Scientist: The target is a CoA-binding protein from a Cloacimonadota bacterium: MNPTEVLRKYNKYAVVGATRNKEKFGYKIYKTIKNYDKTVFPVNPRYDSIDGVFCFSSISEIPEKPEVVVAVVPPRATDKLIDECKRLGIDVMWLQPGTYNDATLQKCKDVDIEAVYGACIMLKLKEQ

The starting minibinder is: NRELDEISADDWEAFEDAMQRQAAAASQQFASLSPEQLEELRRELEREGDSIQLFFLEYHEEERRQQ

Colleague: Every structure and effect on binding here is computed, not measured.

Scientist: Would changing the binder's isoleucine 52 to valine be a gain or a loss for binding?

Colleague: Neither one, by prediction. In helix 4, isoleucine lies against the target's Pro97 and Gly98. The shorter valine keeps only Pro97, so the Gly98 contact seems dispensable. The starting sequence remains the working design.

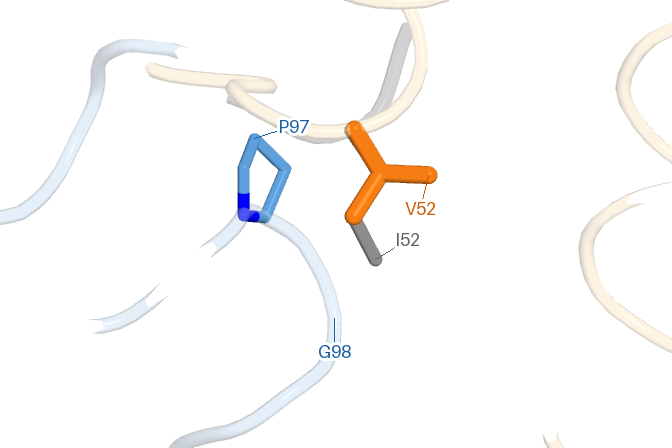
Isoleucine 52 to valine, with the old side chain gray, the new one orange, and target residues Pro97 and Gly98 blue. Only one of the repeated predictions is pictured each time, with dashes for its possible hydrogen bonds; the text counts only contacts that most of the models share.

Scientist: Is binding impaired by tryptophan 12 to threonine with tyrosine 59 to methionine?

Colleague: Yes, predicted binding is severely impaired. In helix 2, tryptophan spreads across a target patch including Val16, Pro45, Val73 and Pro74, whereas threonine reaches only Val73. In helix 4, methionine keeps tyrosine's contacts with target Phe25 and Met122 but loses its hydrogen bond to Lys28. This step cannot separate their effects, and neither is kept.

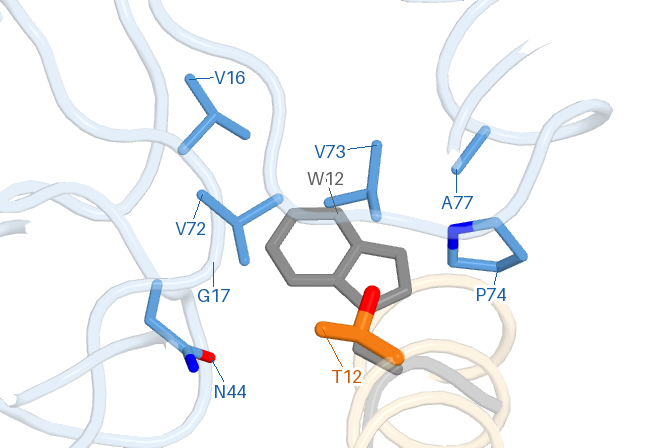
Tryptophan 12 to threonine, near target Val16, Asn44, Val73 and Pro74.

Scientist: What happens to binding in the glutamate 16 to glutamine variant?

Colleague: It is predicted to go up. In helix 2, glutamate touches target Lys24 and hydrogen-bonds to the backbone of Phe25 and Gly26. Glutamine bonds to the backbone of Gly17, Gly26 and Val72. Its amide can donate hydrogen bonds as well as accept them, and shedding the negative charge may make it easier to bury. Although binder Tyr59 loses its bond to target Lys28, this becomes the working design.

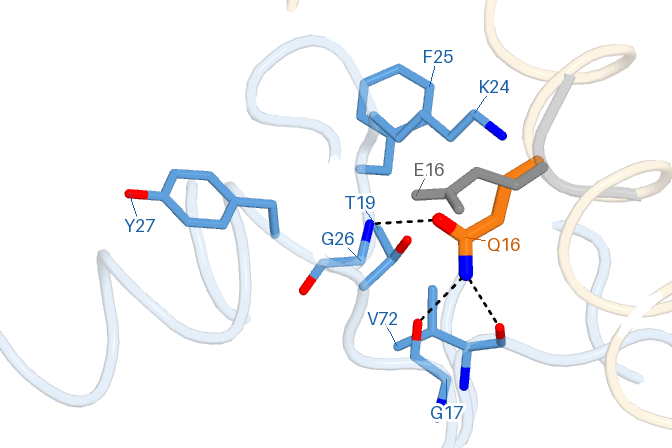
Glutamate 16 to glutamine, among target Gly17, Lys24, Phe25, Gly26 and Val72.

Scientist: How would glutamate 62 to aspartate change engagement with the target?

Colleague: It leaves modelled engagement unchanged. This helix 4 residue stays against target Leu123, and its contact with Lys126 becomes a salt bridge. Such bridges often add little when water competes for the charges. Glutamate stays.

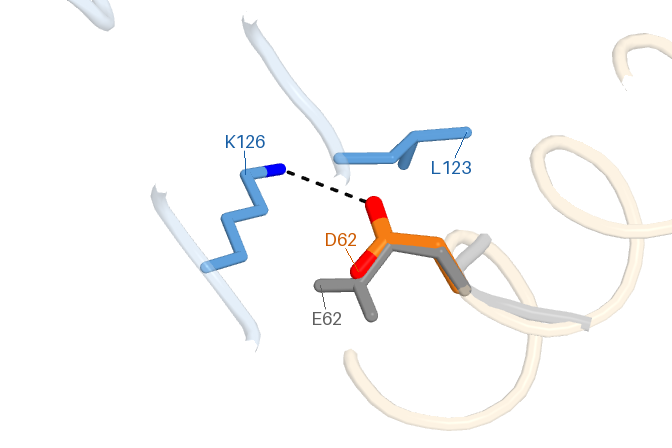
Glutamate 62 to aspartate, beside target Leu123 and Lys126.

Scientist: Does serine 51 to alanine raise binding?

Colleague: It doesn't; predicted binding is flat. Without its hydroxyl, this helix 4 residue loses a hydrogen bond to target Tyr100 and only grazes the surface. That bond appears to matter little, and the substitution is set aside.

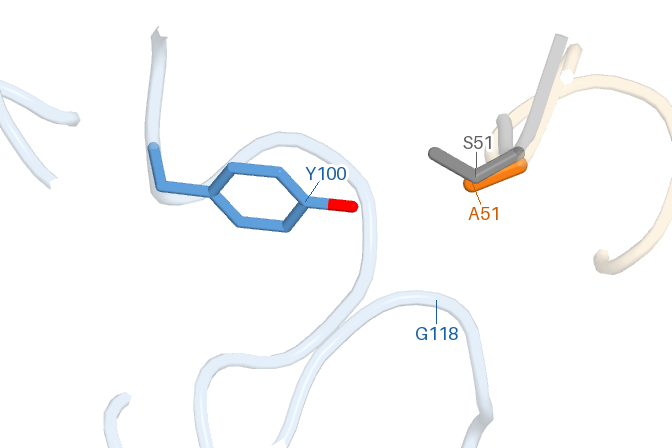
Serine 51 to alanine, near target Tyr100 and Gly118.

Scientist: Would isoleucine 7 to valine with isoleucine 52 to valine be a gain or a loss?

Colleague: Neither is predicted. Loop position 7 makes no lasting target contact with either side chain, and Val52 again gives up target Gly98 while holding Pro97. The working design stands.

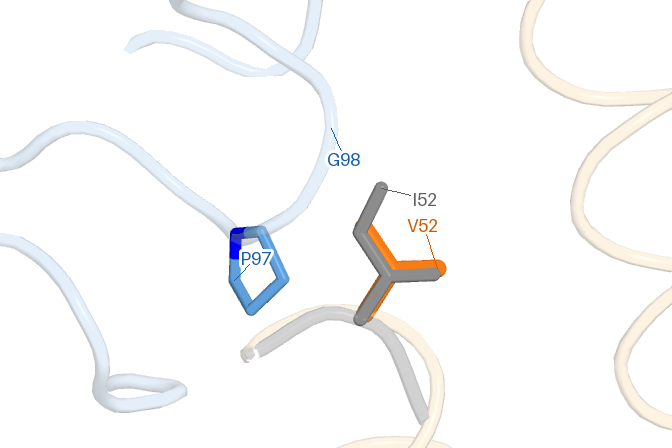
Isoleucine 52 to valine, beside target Pro97 and Gly98.

Scientist: Is binding impaired by alanine 23 to serine with glutamate 62 to aspartate?

Colleague: No, it's preserved in the model. Either small side chain at position 23, in helix 2, rests against target Phe25, and aspartate again pairs with target Lys126. Neither is adopted.

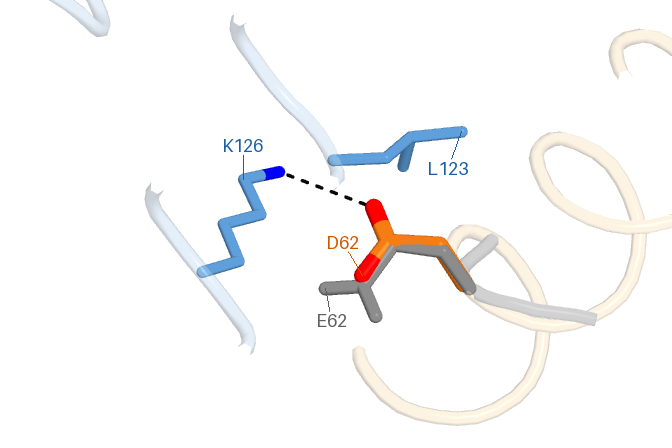
Glutamate 62 to aspartate, with target Leu123 and Lys126.

Scientist: What happens to binding with alanine 9 to serine?

Colleague: It is expected to stay put. Alanine in this loop leans on target Arg46, while serine only brushes Asn44, Pro45 and Arg46, suggesting that the original contact contributes little. Alanine remains.

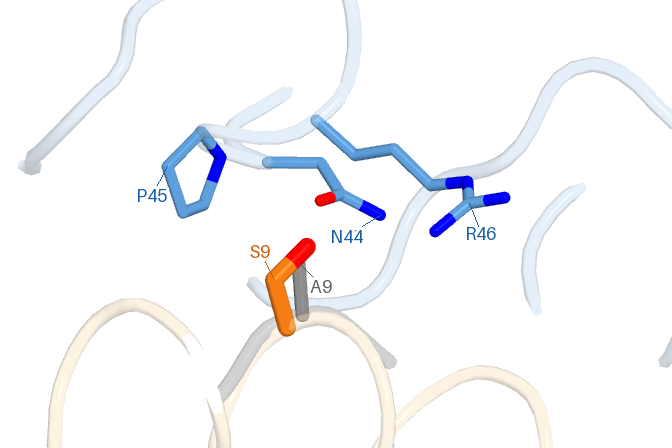
Alanine 9 to serine, near target Asn44, Pro45 and Arg46.

Scientist: How would phenylalanine 55 to leucine change engagement?

Colleague: It greatly weakens predicted engagement. From helix 4, the ring meets a hydrophobic target patch of Phe25, Pro97, Cys120 and Leu123. Leucine misses Leu123. Nearby, binder Tyr59 loses target Met122, and binder Glu62 loses target Leu123 and Lys126. The larger, flat ring probably helps seat this stretch of helix, and it stays.

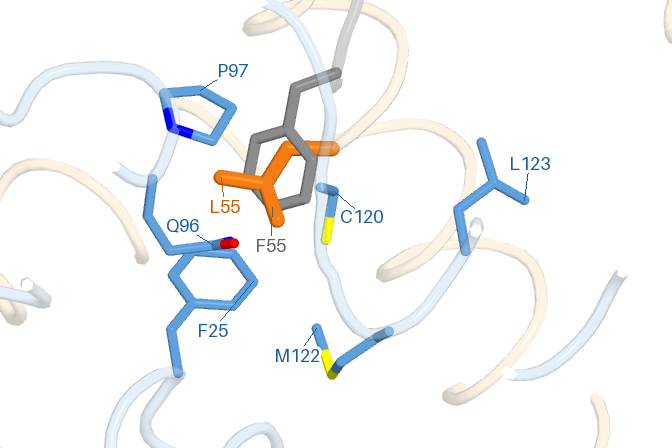
Phenylalanine 55 to leucine, among target Phe25, Pro97, Cys120, Met122 and Leu123.

Scientist: Tell me whether serine 8 to proline with isoleucine 52 to valine raises binding.

Colleague: It does, by prediction, and both enter the working design. Serine in the loop has no stable target contact, while proline skims target Pro74. Valine keeps only target Pro97, as before. In helix 1, binder Leu4 now reaches target Gly98, and binder Asp5 hydrogen-bonds to target Arg76 and Asn101. Binder Ala9 and Asp10, however, let go of target Arg46. Since valine was neutral earlier, proline may help by stiffening the loop, though no step tests it alone.

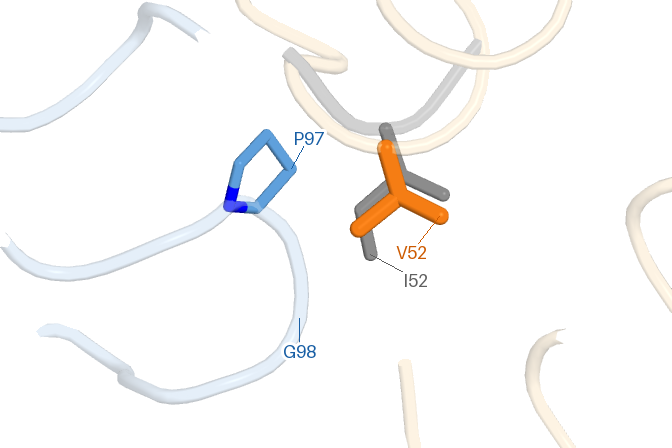
Isoleucine 52 to valine, next to target Pro97 and Gly98.

Scientist: Would glutamate 6 to lysine with aspartate 11 to asparagine be a gain or a loss?

Colleague: Neither one, as modelled. Before and after, position 6 in helix 1 merely grazes target Arg76, as loop position 11 does target Pro74. Charge seems unimportant at these edges, and the pair is dropped.

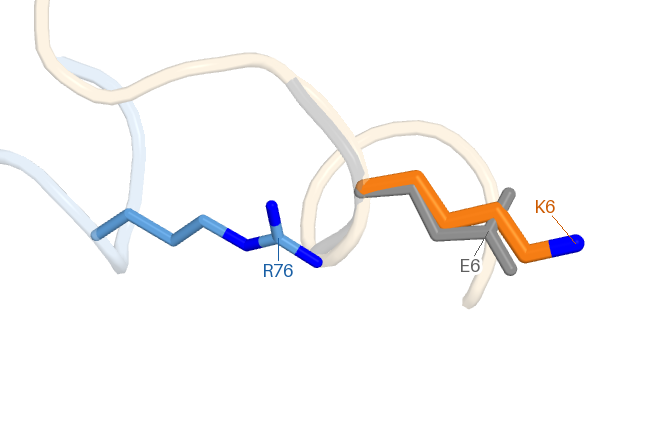
Glutamate 6 to lysine, near target Arg76.

Scientist: Is binding impaired by aspartate 5 to phenylalanine?

Colleague: No, predicted binding is preserved. The backbone hydrogen bond to target Arg76 survives, while the bond to Asn101 gives way to ring contacts with Pro75, Tyr100 and Asn101. The exchange may be roughly even, and aspartate stays.

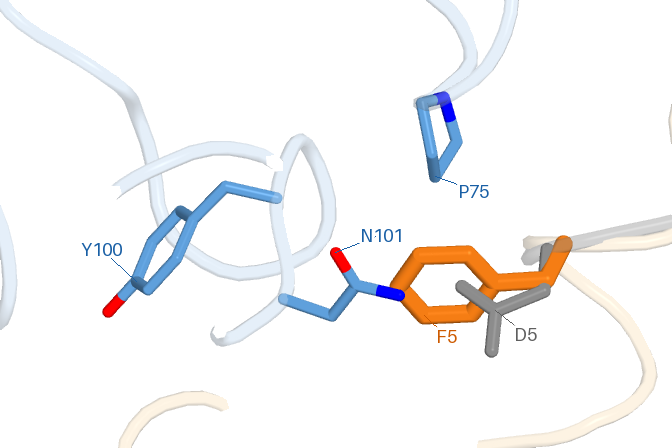
Aspartate 5 to phenylalanine, beside target Pro75, Tyr100 and Asn101.

Scientist: What happens to binding with tryptophan 12 to aspartate and phenylalanine 15 to valine?

Colleague: It is predicted to fall steeply. Aspartate gains a hydrogen bond to target Asn44 and a salt bridge to Arg46, but loses Val16, Pro45 and Pro74. Valine, a turn along helix 2, keeps target Val73 and Pro74 but loses Val72, Gly98 and Thr99. The polar contacts apparently cannot make up for removing both rings, so both rings stay.

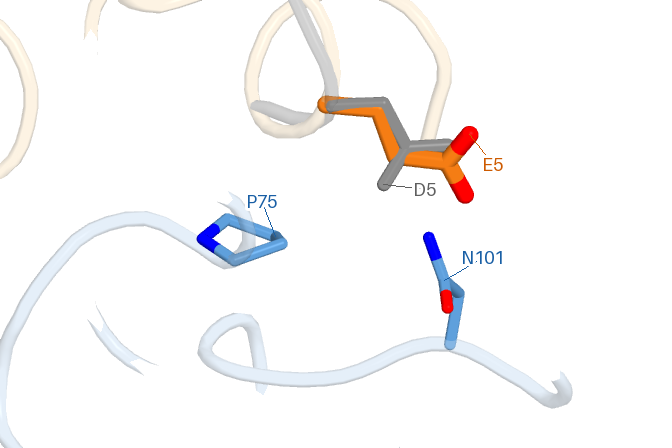
Aspartate 5 to glutamate, near target Pro75 and Asn101.

Scientist: Take the step that comes just before that pair. How would aspartate 5 to glutamate with glutamate 62 to aspartate change engagement?

Colleague: It leaves computed engagement unchanged. Glu5 keeps the backbone bond to target Arg76 but loses the bond to Asn101, and Asp62 again forms its salt bridge with target Lys126. Neither side-chain interaction looks decisive, and the working design stands.

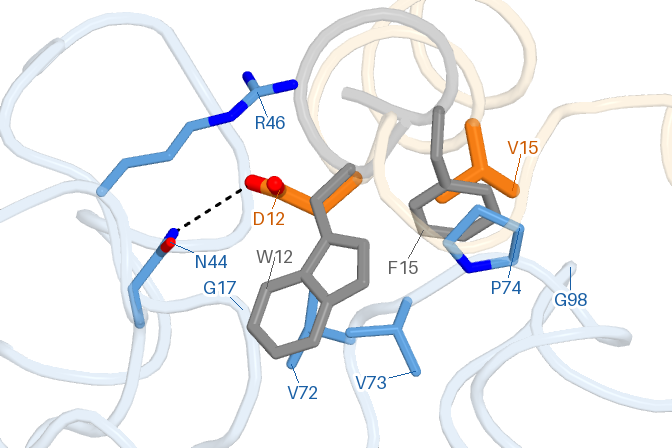
Tryptophan 12 to aspartate and phenylalanine 15 to valine, among target Asn44, Arg46, Val73, Pro74 and Gly98.

Scientist: Does glutamate 13 to arginine with alanine 23 to proline raise binding?

Colleague: It doesn't; it sharply lowers predicted binding. Glutamate hydrogen-bonds to target Thr19 and Tyr47 beside Arg46, and alanine touches target Phe25. The variant cannot be placed reliably, so its contacts are unknown. Arginine might repel target Arg46, and proline might disrupt helix 2. Both are discarded.

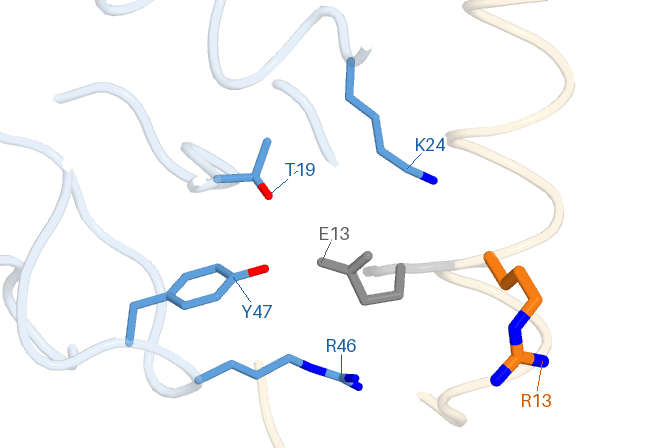
Glutamate 13 to arginine, with target Thr19, Lys24, Arg46 and Tyr47.

Scientist: Would glutamine 16 to arginine be a gain or a loss?

Colleague: Neither, by prediction. Arginine gives up glutamine's bonds to the target backbone, lying along target Thr19 and Lys24 and bonding to Tyr47. The earlier gain may therefore owe more to removing glutamate's charge than to those bonds. Glutamine stays.

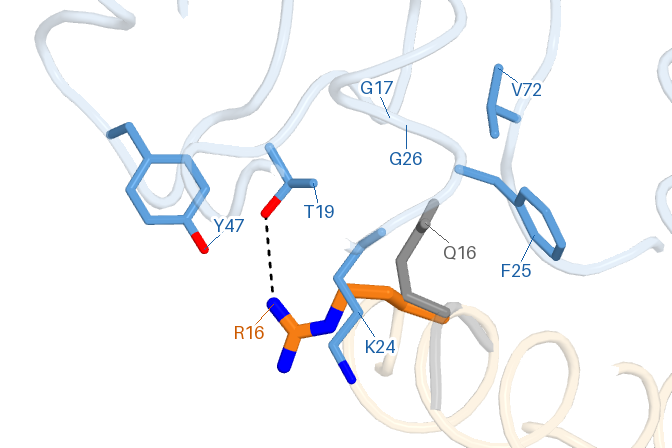
Glutamine 16 to arginine, among target Gly17, Thr19, Lys24, Gly26 and Tyr47.

Scientist: Is binding impaired by aspartate 5 to methionine?

Colleague: No, it's expected to hold. Methionine trades the hydrogen bond to target Asn101 for contact with Pro75 and Asn101. The backbone bond to target Arg76 persists, which may explain why such different side chains are tolerated. Aspartate remains.

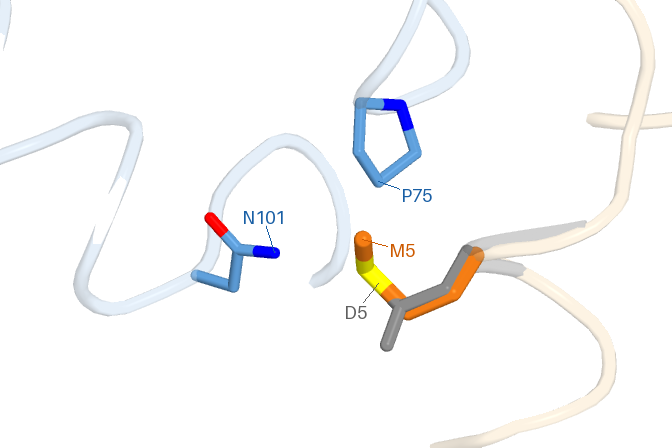
Aspartate 5 to methionine, beside target Pro75 and Asn101.

Scientist: What happens to binding with glutamine 16 to alanine and valine 52 to isoleucine?

Colleague: It stays put in the model. Alanine loses the bonds to the target backbone and only brushes Lys24, while isoleucine regains target Gly98. This again suggests that avoiding the acid matters most at position 16. Neither substitution is kept.

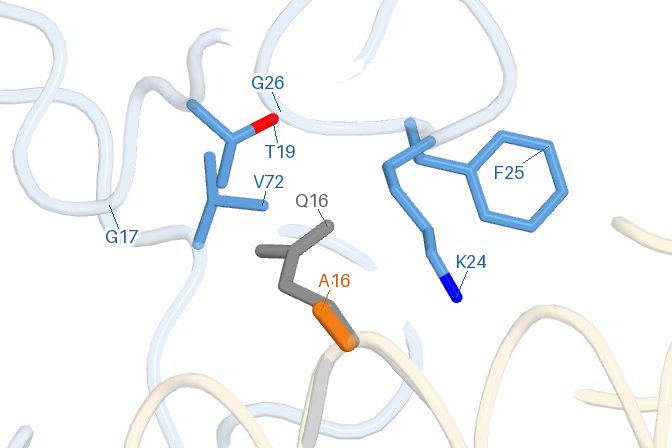
Glutamine 16 to alanine, near target Gly17, Lys24, Gly26 and Val72.

Scientist: How would tryptophan 12 to threonine with serine 51 to glutamine change engagement?

Colleague: It leaves predicted engagement about the same. Threonine only skims the area tryptophan covers, and glutamine swaps the bond to target Tyr100 for contact with Gly118. The contacts don't explain this tolerance, but it warns against blaming the earlier losses on position 12 alone. The working design stands.

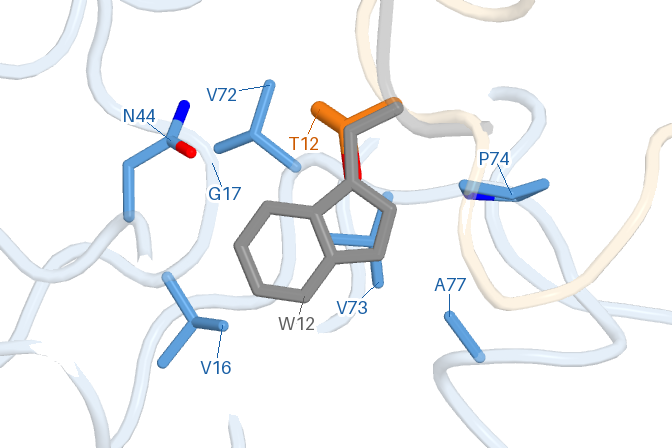
Tryptophan 12 to threonine, with target Gly17, Val72, Val73 and Pro74.

Scientist: Which design comes out best overall?

Colleague: The one carrying serine 8 to proline, glutamate 16 to glutamine and isoleucine 52 to valine. It has a confidently modelled interface and is predicted to bind better than the start: NRELDEIPADDWEAFQDAMQRQAAAASQQFASLSPEQLEELRRELEREGDSVQLFFLEYHEEERRQQ

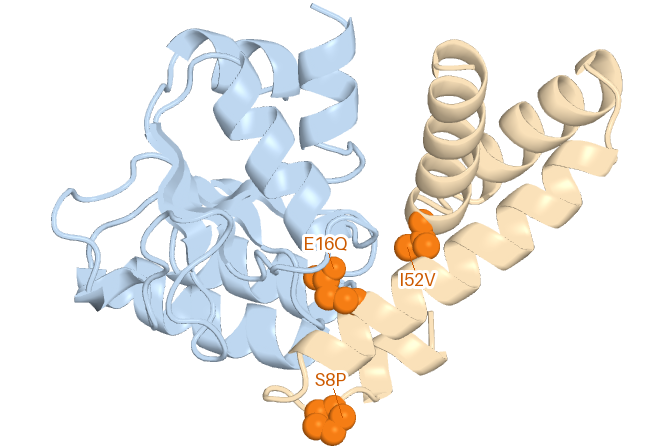
The final complex, with the target pale blue, the binder pale orange, and side chains that differ from the start as orange spheres.

Scientist: What does this target want from a binder?

Colleague: The predictions favor phenylalanine at binder position 55, against target Phe25, Pro97, Cys120 and Leu123, where leucine falls well short. They favor keeping the binder's aromatic Trp12 and Phe15 over target Val73 and Pro74, and its Tyr59 against target Phe25 and Met122, though their separate contributions are unresolved and Trp12 can be replaced in one setting.

At binder position 16 they prefer glutamine to glutamate, with arginine or alanine also tolerated. They also favor proline at 8 alongside valine at 52. Positions 5, 6, 7, 9, 11, 51 and 62 accept the substitutions tried without a predicted gain. The changes to avoid are shrinking Phe55, removing the aromatic rings in pairs, and combining arginine at 13 with proline at 23.